Nanobody edits at the phenylalanine loop of Desulfonatronum acylphosphatase

A phenylalanine following two prolines in a surface loop was the most distinctive residue of this site on the target, an acylphosphatase from Desulfonatronum. All structures and outcomes here were computed, not measured, with each edit's effect inferred from how a structure prediction model scored the interface.

Target sequence: MTRSLNCVFAGKSASAIPGGEFKEWIVNEANNLAITGWVRSLHDDRLEVLAQGTEENLEEFRVHLLQGPPFSKVENLECKWIEYEKSFSAFELRQ

Starting nanobody (VHH): EVQLVESGGRLVRTGGSLRLSCAASGRTSSFYAIGWFRQAPGKEREVVAAIQWNGPFTWHADFVKGRFTISRDNAKNTVYLQMNSLKPEDTAVYYCAAQDKGLPGAEGFIYWGQGTQVTVSS

In silico complex, binder last:
């Protein structure tokens, strides 16, 4: 059963890795778990993710997001289950 | 027990090339990533490049992009740093370190090698 998860990286991540590479890492992790949806930057430099997939894969994805890419320290990750009207066929990097 | 052993550091001329190796042994199943770090005398240690242990993600610091390339040979449990177009400011002790799974950030790099000296002459 396909579910939707909305996650926001609240606050700034302590990281040596630039934000663009962070979004690319998120795309790679989503693809590895058959997650569709998107990642985008918010106006205050937070990142927002909309993820669709099985509940099992979405929970694993959330654990991966908490770990972050190498060198990254994710300070806050706020996720909530949502009802989303669209279905996505891929995981997209949005600006 | 985890052990990381660097090799390949030596004196090279400006513009030269060098490949560093980081051989990992012991319980590597807990690794999330391997990173190369360097420290010049009187300076803070800085991250140079990183590679996911069991994934495709690589990262290179801006000051080495286009010149250094991190890679991995899984059959040998070895990570490499190919260093091209070397400059005197690349002179440092280079360390490899492994990030443990579940320990985020730079502080998650808890397994360290002894370091290998790279010296780039004018």

Residues are numbered sequentially along each chain, not by an antibody scheme, and all edits were in the binder. At the start, that phenylalanine, target F71, lay among binder F37, V47, A50, W59 and F109, while target P70 met binder Y32, A33, Q52 and F57. Binder F57 and W59 also reached the target helix carrying E21 and W25. Each mutant was made from and compared with the parent, meaning the best design so far.

1. F57Y+P104E was inferior to the starting design by the score. Binder F57, in CDR2, had rested against target W25, P69 and P70, while P104, in CDR3, only grazed target Q67, S72 and K73. The mutant could not be placed reliably, so it was unclear whether the added hydroxyl, the new charge or the loss of proline's rigidity mattered.

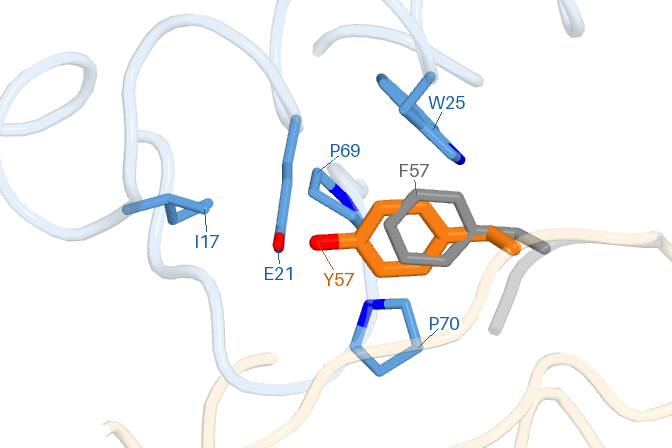
F57Y beside target W25, P69 and P70, with the old side chain gray, the new one orange and target residues blue. Here and below, any dashes link polar atoms that lie close in one sampled model; the discussion ignores those that don't recur across predictions.

2. G35M+F57A was strongly disfavored by the calculation, which found no dependable binding geometry. Alanine removed the binder ring that had covered target W25, P69 and P70. Methionine added bulk in CDR1 where glycine had just brushed target F71. Either lost packing or crowding could have been responsible.

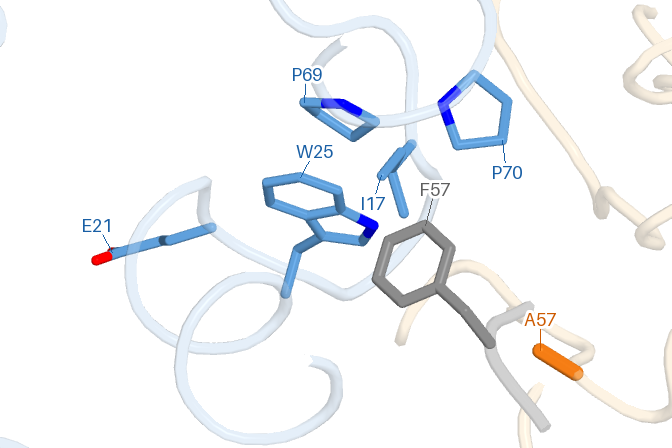
F57A with target W25, P69 and P70.

3. With W59V+G105R, predicted binding was reduced. Binder W59, in CDR2, had contacted target A16, I17, P18 and F71 and hydrogen-bonded to E21, a reach valine could hardly match. Binder G105, in CDR3, had paired backbone to backbone with target S72, an approach arginine may have hindered. The mutant's pose was too uncertain to tell.

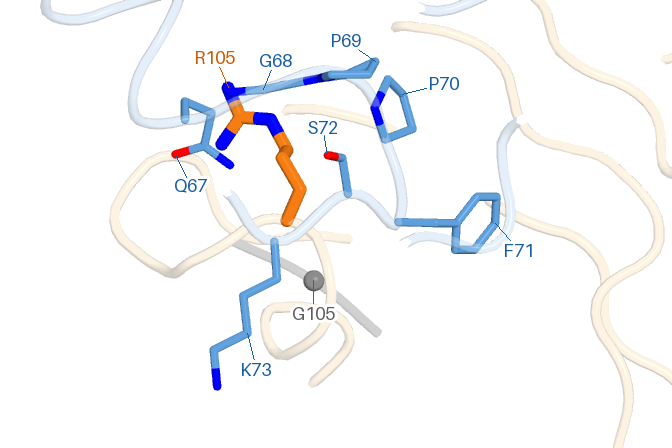
G105R laid onto the parent's pose, near target F71, S72 and K73.

4. A50I+F109Y left predicted binding essentially unchanged. Both binder positions, in CDR2 and CDR3, still touched target F71, and I50 also reached target P70. Binder Q99 and A106 gained contacts with target F71, as did binder P104 with target K73, but binder W59 lost its packing on F71. The changes may have offset each other, and the parent was kept.

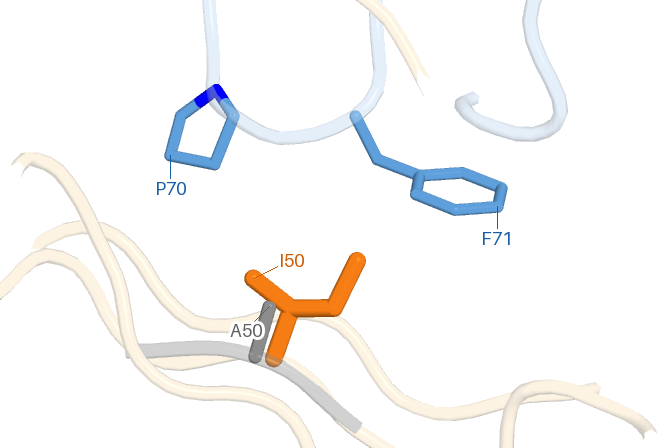
A50I next to target P70 and F71.

5. The calculation disfavored F57M+W59N and gave it no trustworthy pose. Both CDR2 aromatics were gone, which had together covered target I17, W25 and the P69 to F71 stretch. Flexible methionine and small, polar asparagine were probably poor substitutes against that largely nonpolar surface.

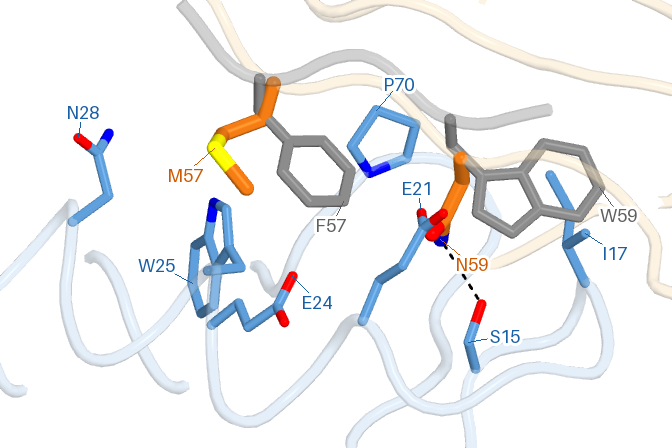
F57M+W59N with target I17, E21, W25 and P70.

6. Q52Y+G105F was far inferior by the score. Binder Q52, in CDR2, had leaned on target P70, and binder G105 had bonded to the backbone of target S72. Large rings may have crowded either spot, though no reliable complex emerged to show it.

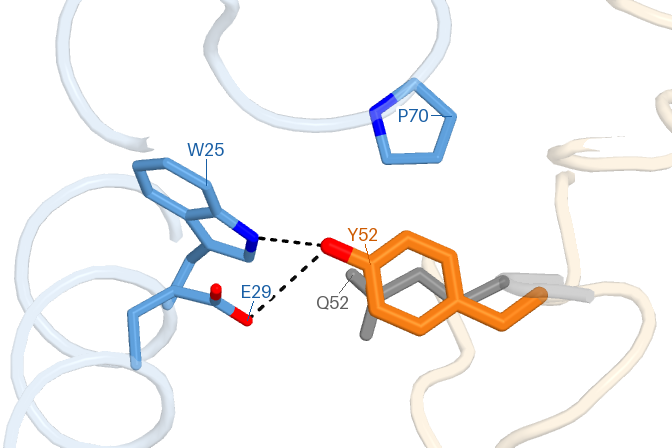
Q52Y near target W25, E29 and P70.

7. Predicted binding was sharply reduced for G102S+G105H, and its placement was uncertain. Both CDR3 glycines had made backbone hydrogen bonds, to target Q67 and S72 respectively. Glycine permits close approaches and unusual backbone angles, so a side chain at one of these positions may have disturbed the loop.

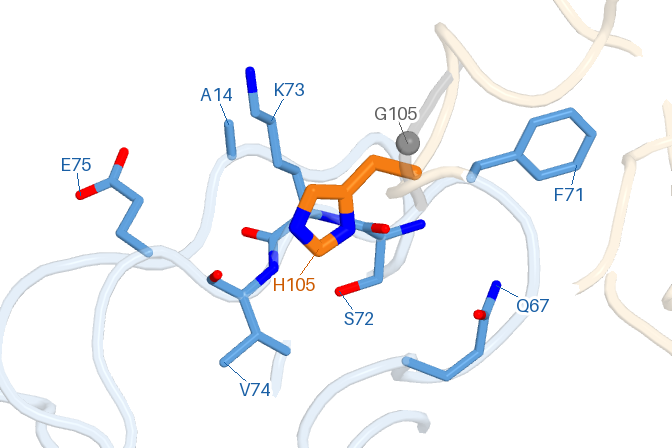
G105H laid onto the parent's pose, among target F71, S72, K73 and V74.

8. Q99R+F109M, both in CDR3, was disfavored by the calculation. Where glutamine had made only glancing contact, R99 packed against target F71 and hydrogen-bonded to the S72 backbone. However, binder M109 lacked the old ring's contact with F71, binder V47 also left it, and binder Y32 and Q52 came off target P70. The new bond apparently did not repay the lost packing.

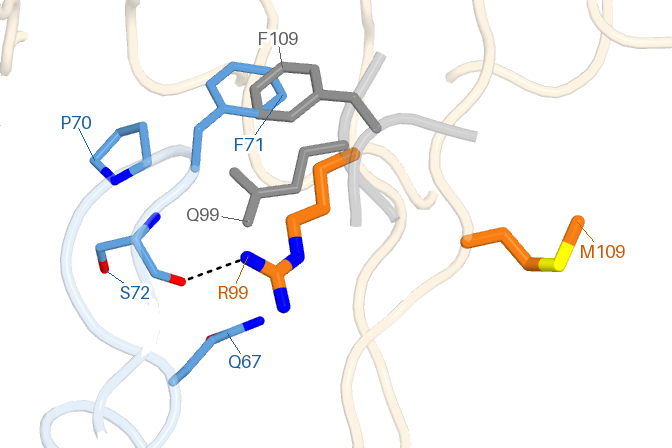
Q99R+F109M with target Q67, P70, F71 and S72.

9. N54Q+A106I improved predicted binding and became the parent. In CDR3, A106 had scarcely reached target F71, whereas I106 packed against it. Binder position 54, in CDR2, had no consistent contact before or after, and binder Q52 lost its packing on target P70. Better burial of F71 by the branched side chain was a plausible cause, although neither edit was tested alone.

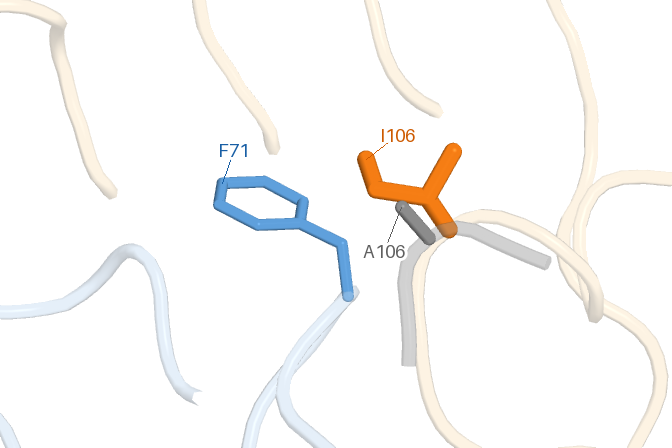
A106I beside target F71.

10. F57S+I106S was far inferior to the new parent by the score and had no credible pose. Binder F57 had covered target I17, W25, P69 and P70, and binder I106 had met target F71. Small, polar serines probably left both hydrophobic patches poorly covered.

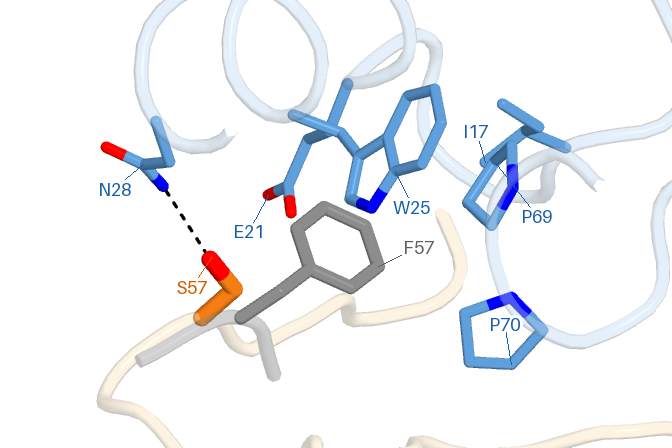
F57S with target I17, W25, P69 and P70.

11. The calculation favored Q52R+F57Y, and both edits were carried forward. Binder Q52's hydrogen bond to target E29 became a salt bridge from R52. Y57 kept target W25 and P70 but traded I17 and P69 for N28. Backbone hydrogen bonds appeared from binder Q54 to target N32 and from binder D100 and L103 to target Q67, while some contacts lapsed, including binder W59's bond to target E21. Charge pairing may have driven the gain, but it was not isolated. F57Y had also been in mutant 1, so its partner edit or background evidently mattered.

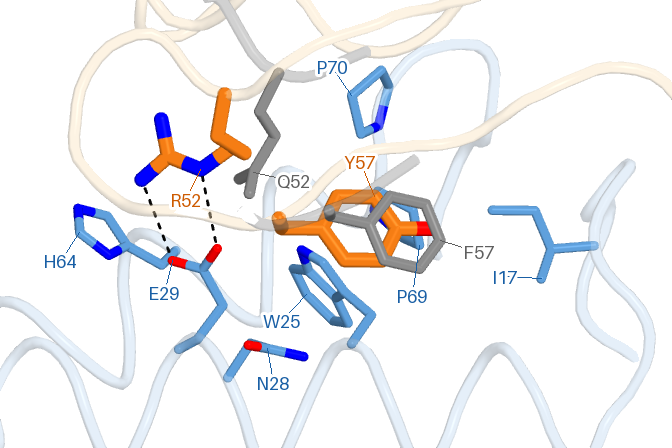
Q52R+F57Y with target W25, N28, E29 and P70.

12. D100R+K101L was superior by the score and became the next parent. In CDR3, R100 kept the backbone hydrogen bond to target Q67, and L101 lay against Q67 where lysine had only skimmed it. Leucine may have helped by covering the glutamine's methylene groups. The contacts showed no role for the charge reversal at 100.

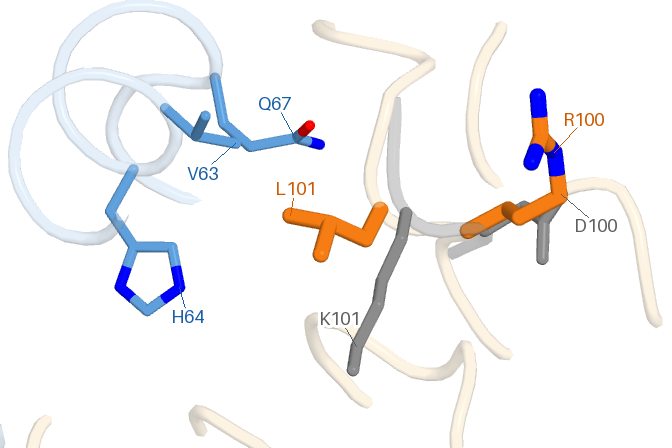
D100R+K101L near target V63, H64 and Q67.

13. G35V+P104Y reduced predicted binding. Binder position 35 stayed without a steady partner, while Y104 packed against target Q67 and K73, which proline had hardly touched. Despite further gains elsewhere, binder G105 lost its backbone bond to target S72 and binder E107 its salt bridge to target K73. Proline may have been holding CDR3 in shape for those interactions.

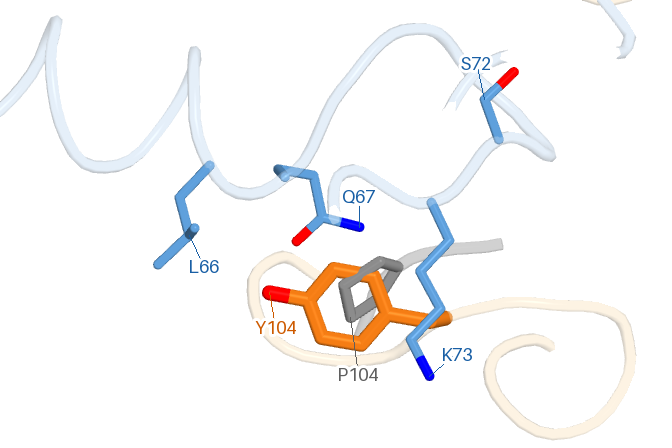
P104Y with target L66, Q67, S72 and K73.

14. R52Y+Q54L was heavily disfavored by the calculation. Y52 hydrogen-bonded to target W25 and E29 and touched P70, but the salt bridge was gone. L54 lost the backbone bond to target N32, and binder Y32, Y57 and L101 lost contacts with target W25, N28 and Q67 respectively. The neutral ring's new contacts seemingly could not make up for all this.

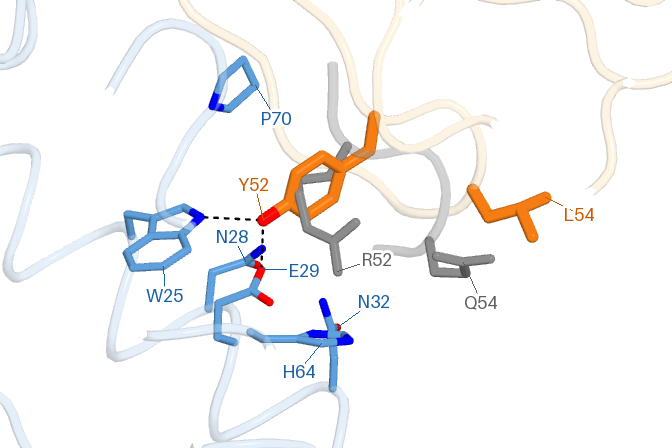
R52Y+Q54L beside target W25, N28, E29 and N32.

15. Y57W+L101I was about level with the parent by the score and was not kept. W57 retained tyrosine's partners, added target I17, E24 and P69, and hydrogen-bonded to the E21 backbone. I101, however, barely reached target Q67, where leucine had packed. A gain and a loss may have cancelled, or neither mattered much.

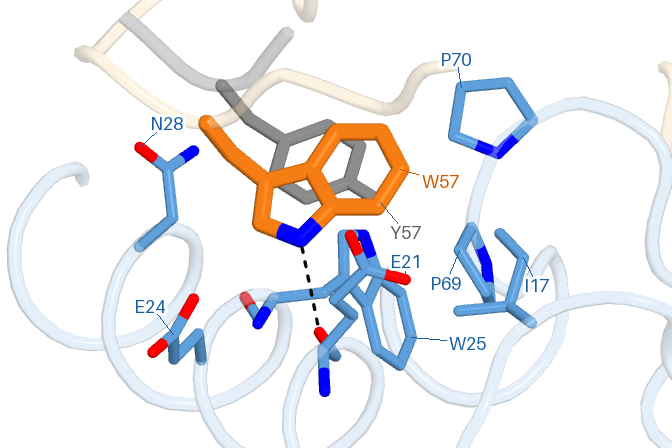
Y57W among target I17, E21, E24, W25, N28 and P70.

16. For G102H+I106L, predicted binding was about unchanged, and the parent stayed. H102 kept the backbone bond to target Q67 and L106 still met target F71, though binder L101 slipped off Q67. Glycine thus appeared dispensable at 102, making G105H the likelier problem in mutant 7, albeit in a different background.

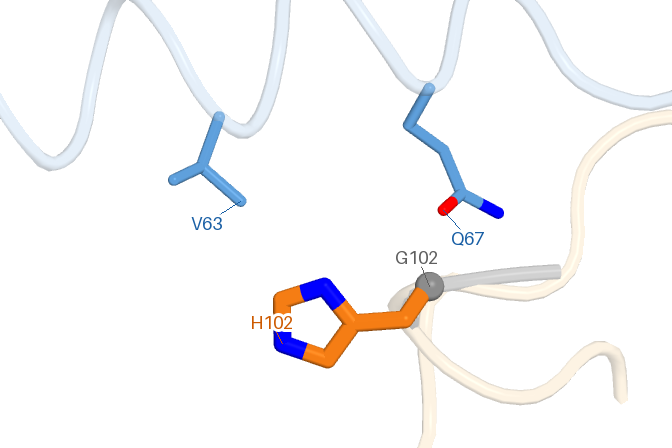
G102H near target V63 and Q67.

17. R52E+Q99Y greatly reduced predicted binding, leaving no reliable pose. Glutamate replaced the binder's salt-bridging arginine with a charge expected to repel target E29. Tyrosine also added bulk where Q99 had lightly touched target Q67, P70 and F71, so repulsion may not have been the only cause.

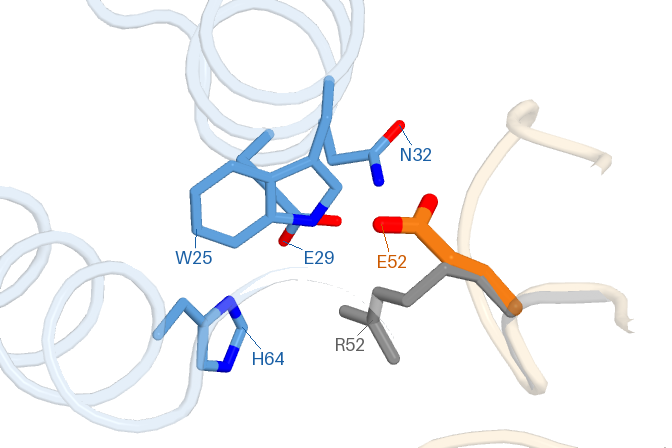
R52E laid onto the parent's pose, with target W25, E29, N32 and H64.

18. By the score, Y32L+W59Y was far inferior, and its position on the target was unresolved. Binder Y32, in CDR1, had packed against target Q67 and hydrogen-bonded to target W25 and the G68 backbone, bonds a leucine side chain could not make. Binder W59 had spanned target I17 and F71, which the smaller tyrosine may have covered less well.

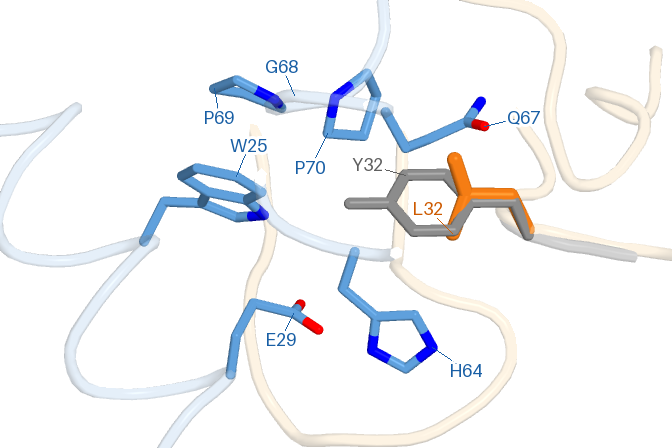
Y32L laid onto the parent's pose, beside target W25, Q67 and G68.

The best design overall was mutant 12, carrying Q52R+N54Q+F57Y+D100R+K101L+A106I. It was far superior to the start by the score, and its interface was predicted with confidence.

Final sequence: EVQLVESGGRLVRTGGSLRLSCAASGRTSSFYAIGWFRQAPGKEREVVAAIRWQGPYTWHADFVKGRFTISRDNAKNTVYLQMNSLKPEDTAVYYCAAQRLGLPGIEGFIYWGQGTQVTVSS

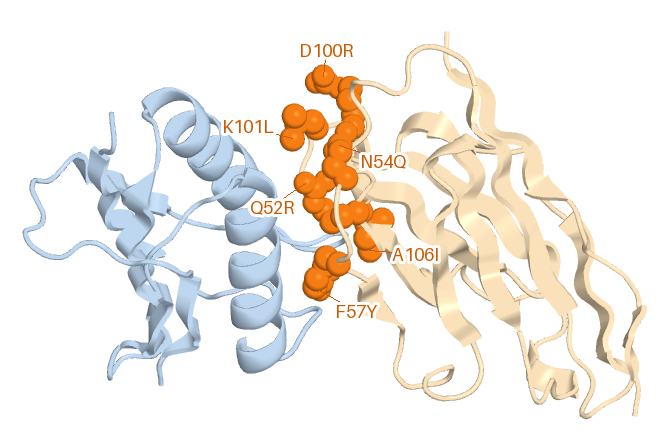
The whole final complex, with the target pale blue, the binder pale orange and side chains that differ from the start as orange spheres.

The predictions favored a binder that gave target P70 and F71 a nonpolar cover, supplied here by A33, A50, W59 and an aliphatic residue at 106, either isoleucine or leucine. Along the target helix, they favored an aromatic at binder 57 against W25 and arginine at binder 52 opposite E29, while binder K65 paired with target E21. Around target Q67, the preferred arrangement combined binder Y32, leucine at 101 and backbone hydrogen bonds from 100, 102 and 103. It also retained binder P104 and G105, with the backbone bond to target S72, and the salt bridge from binder E107 to target K73.

Because the edits came in pairs, the things to avoid remained inferences. The calculation disfavored mutants with nonaromatic residues at binder 57, serine at 106, tyrosine or glutamate at 52, bulky side chains at 105, or replacements for Y32, W59 or P104. Extra contacts did not by themselves improve predicted binding, particularly when an existing salt bridge or backbone hydrogen bond was lost in exchange.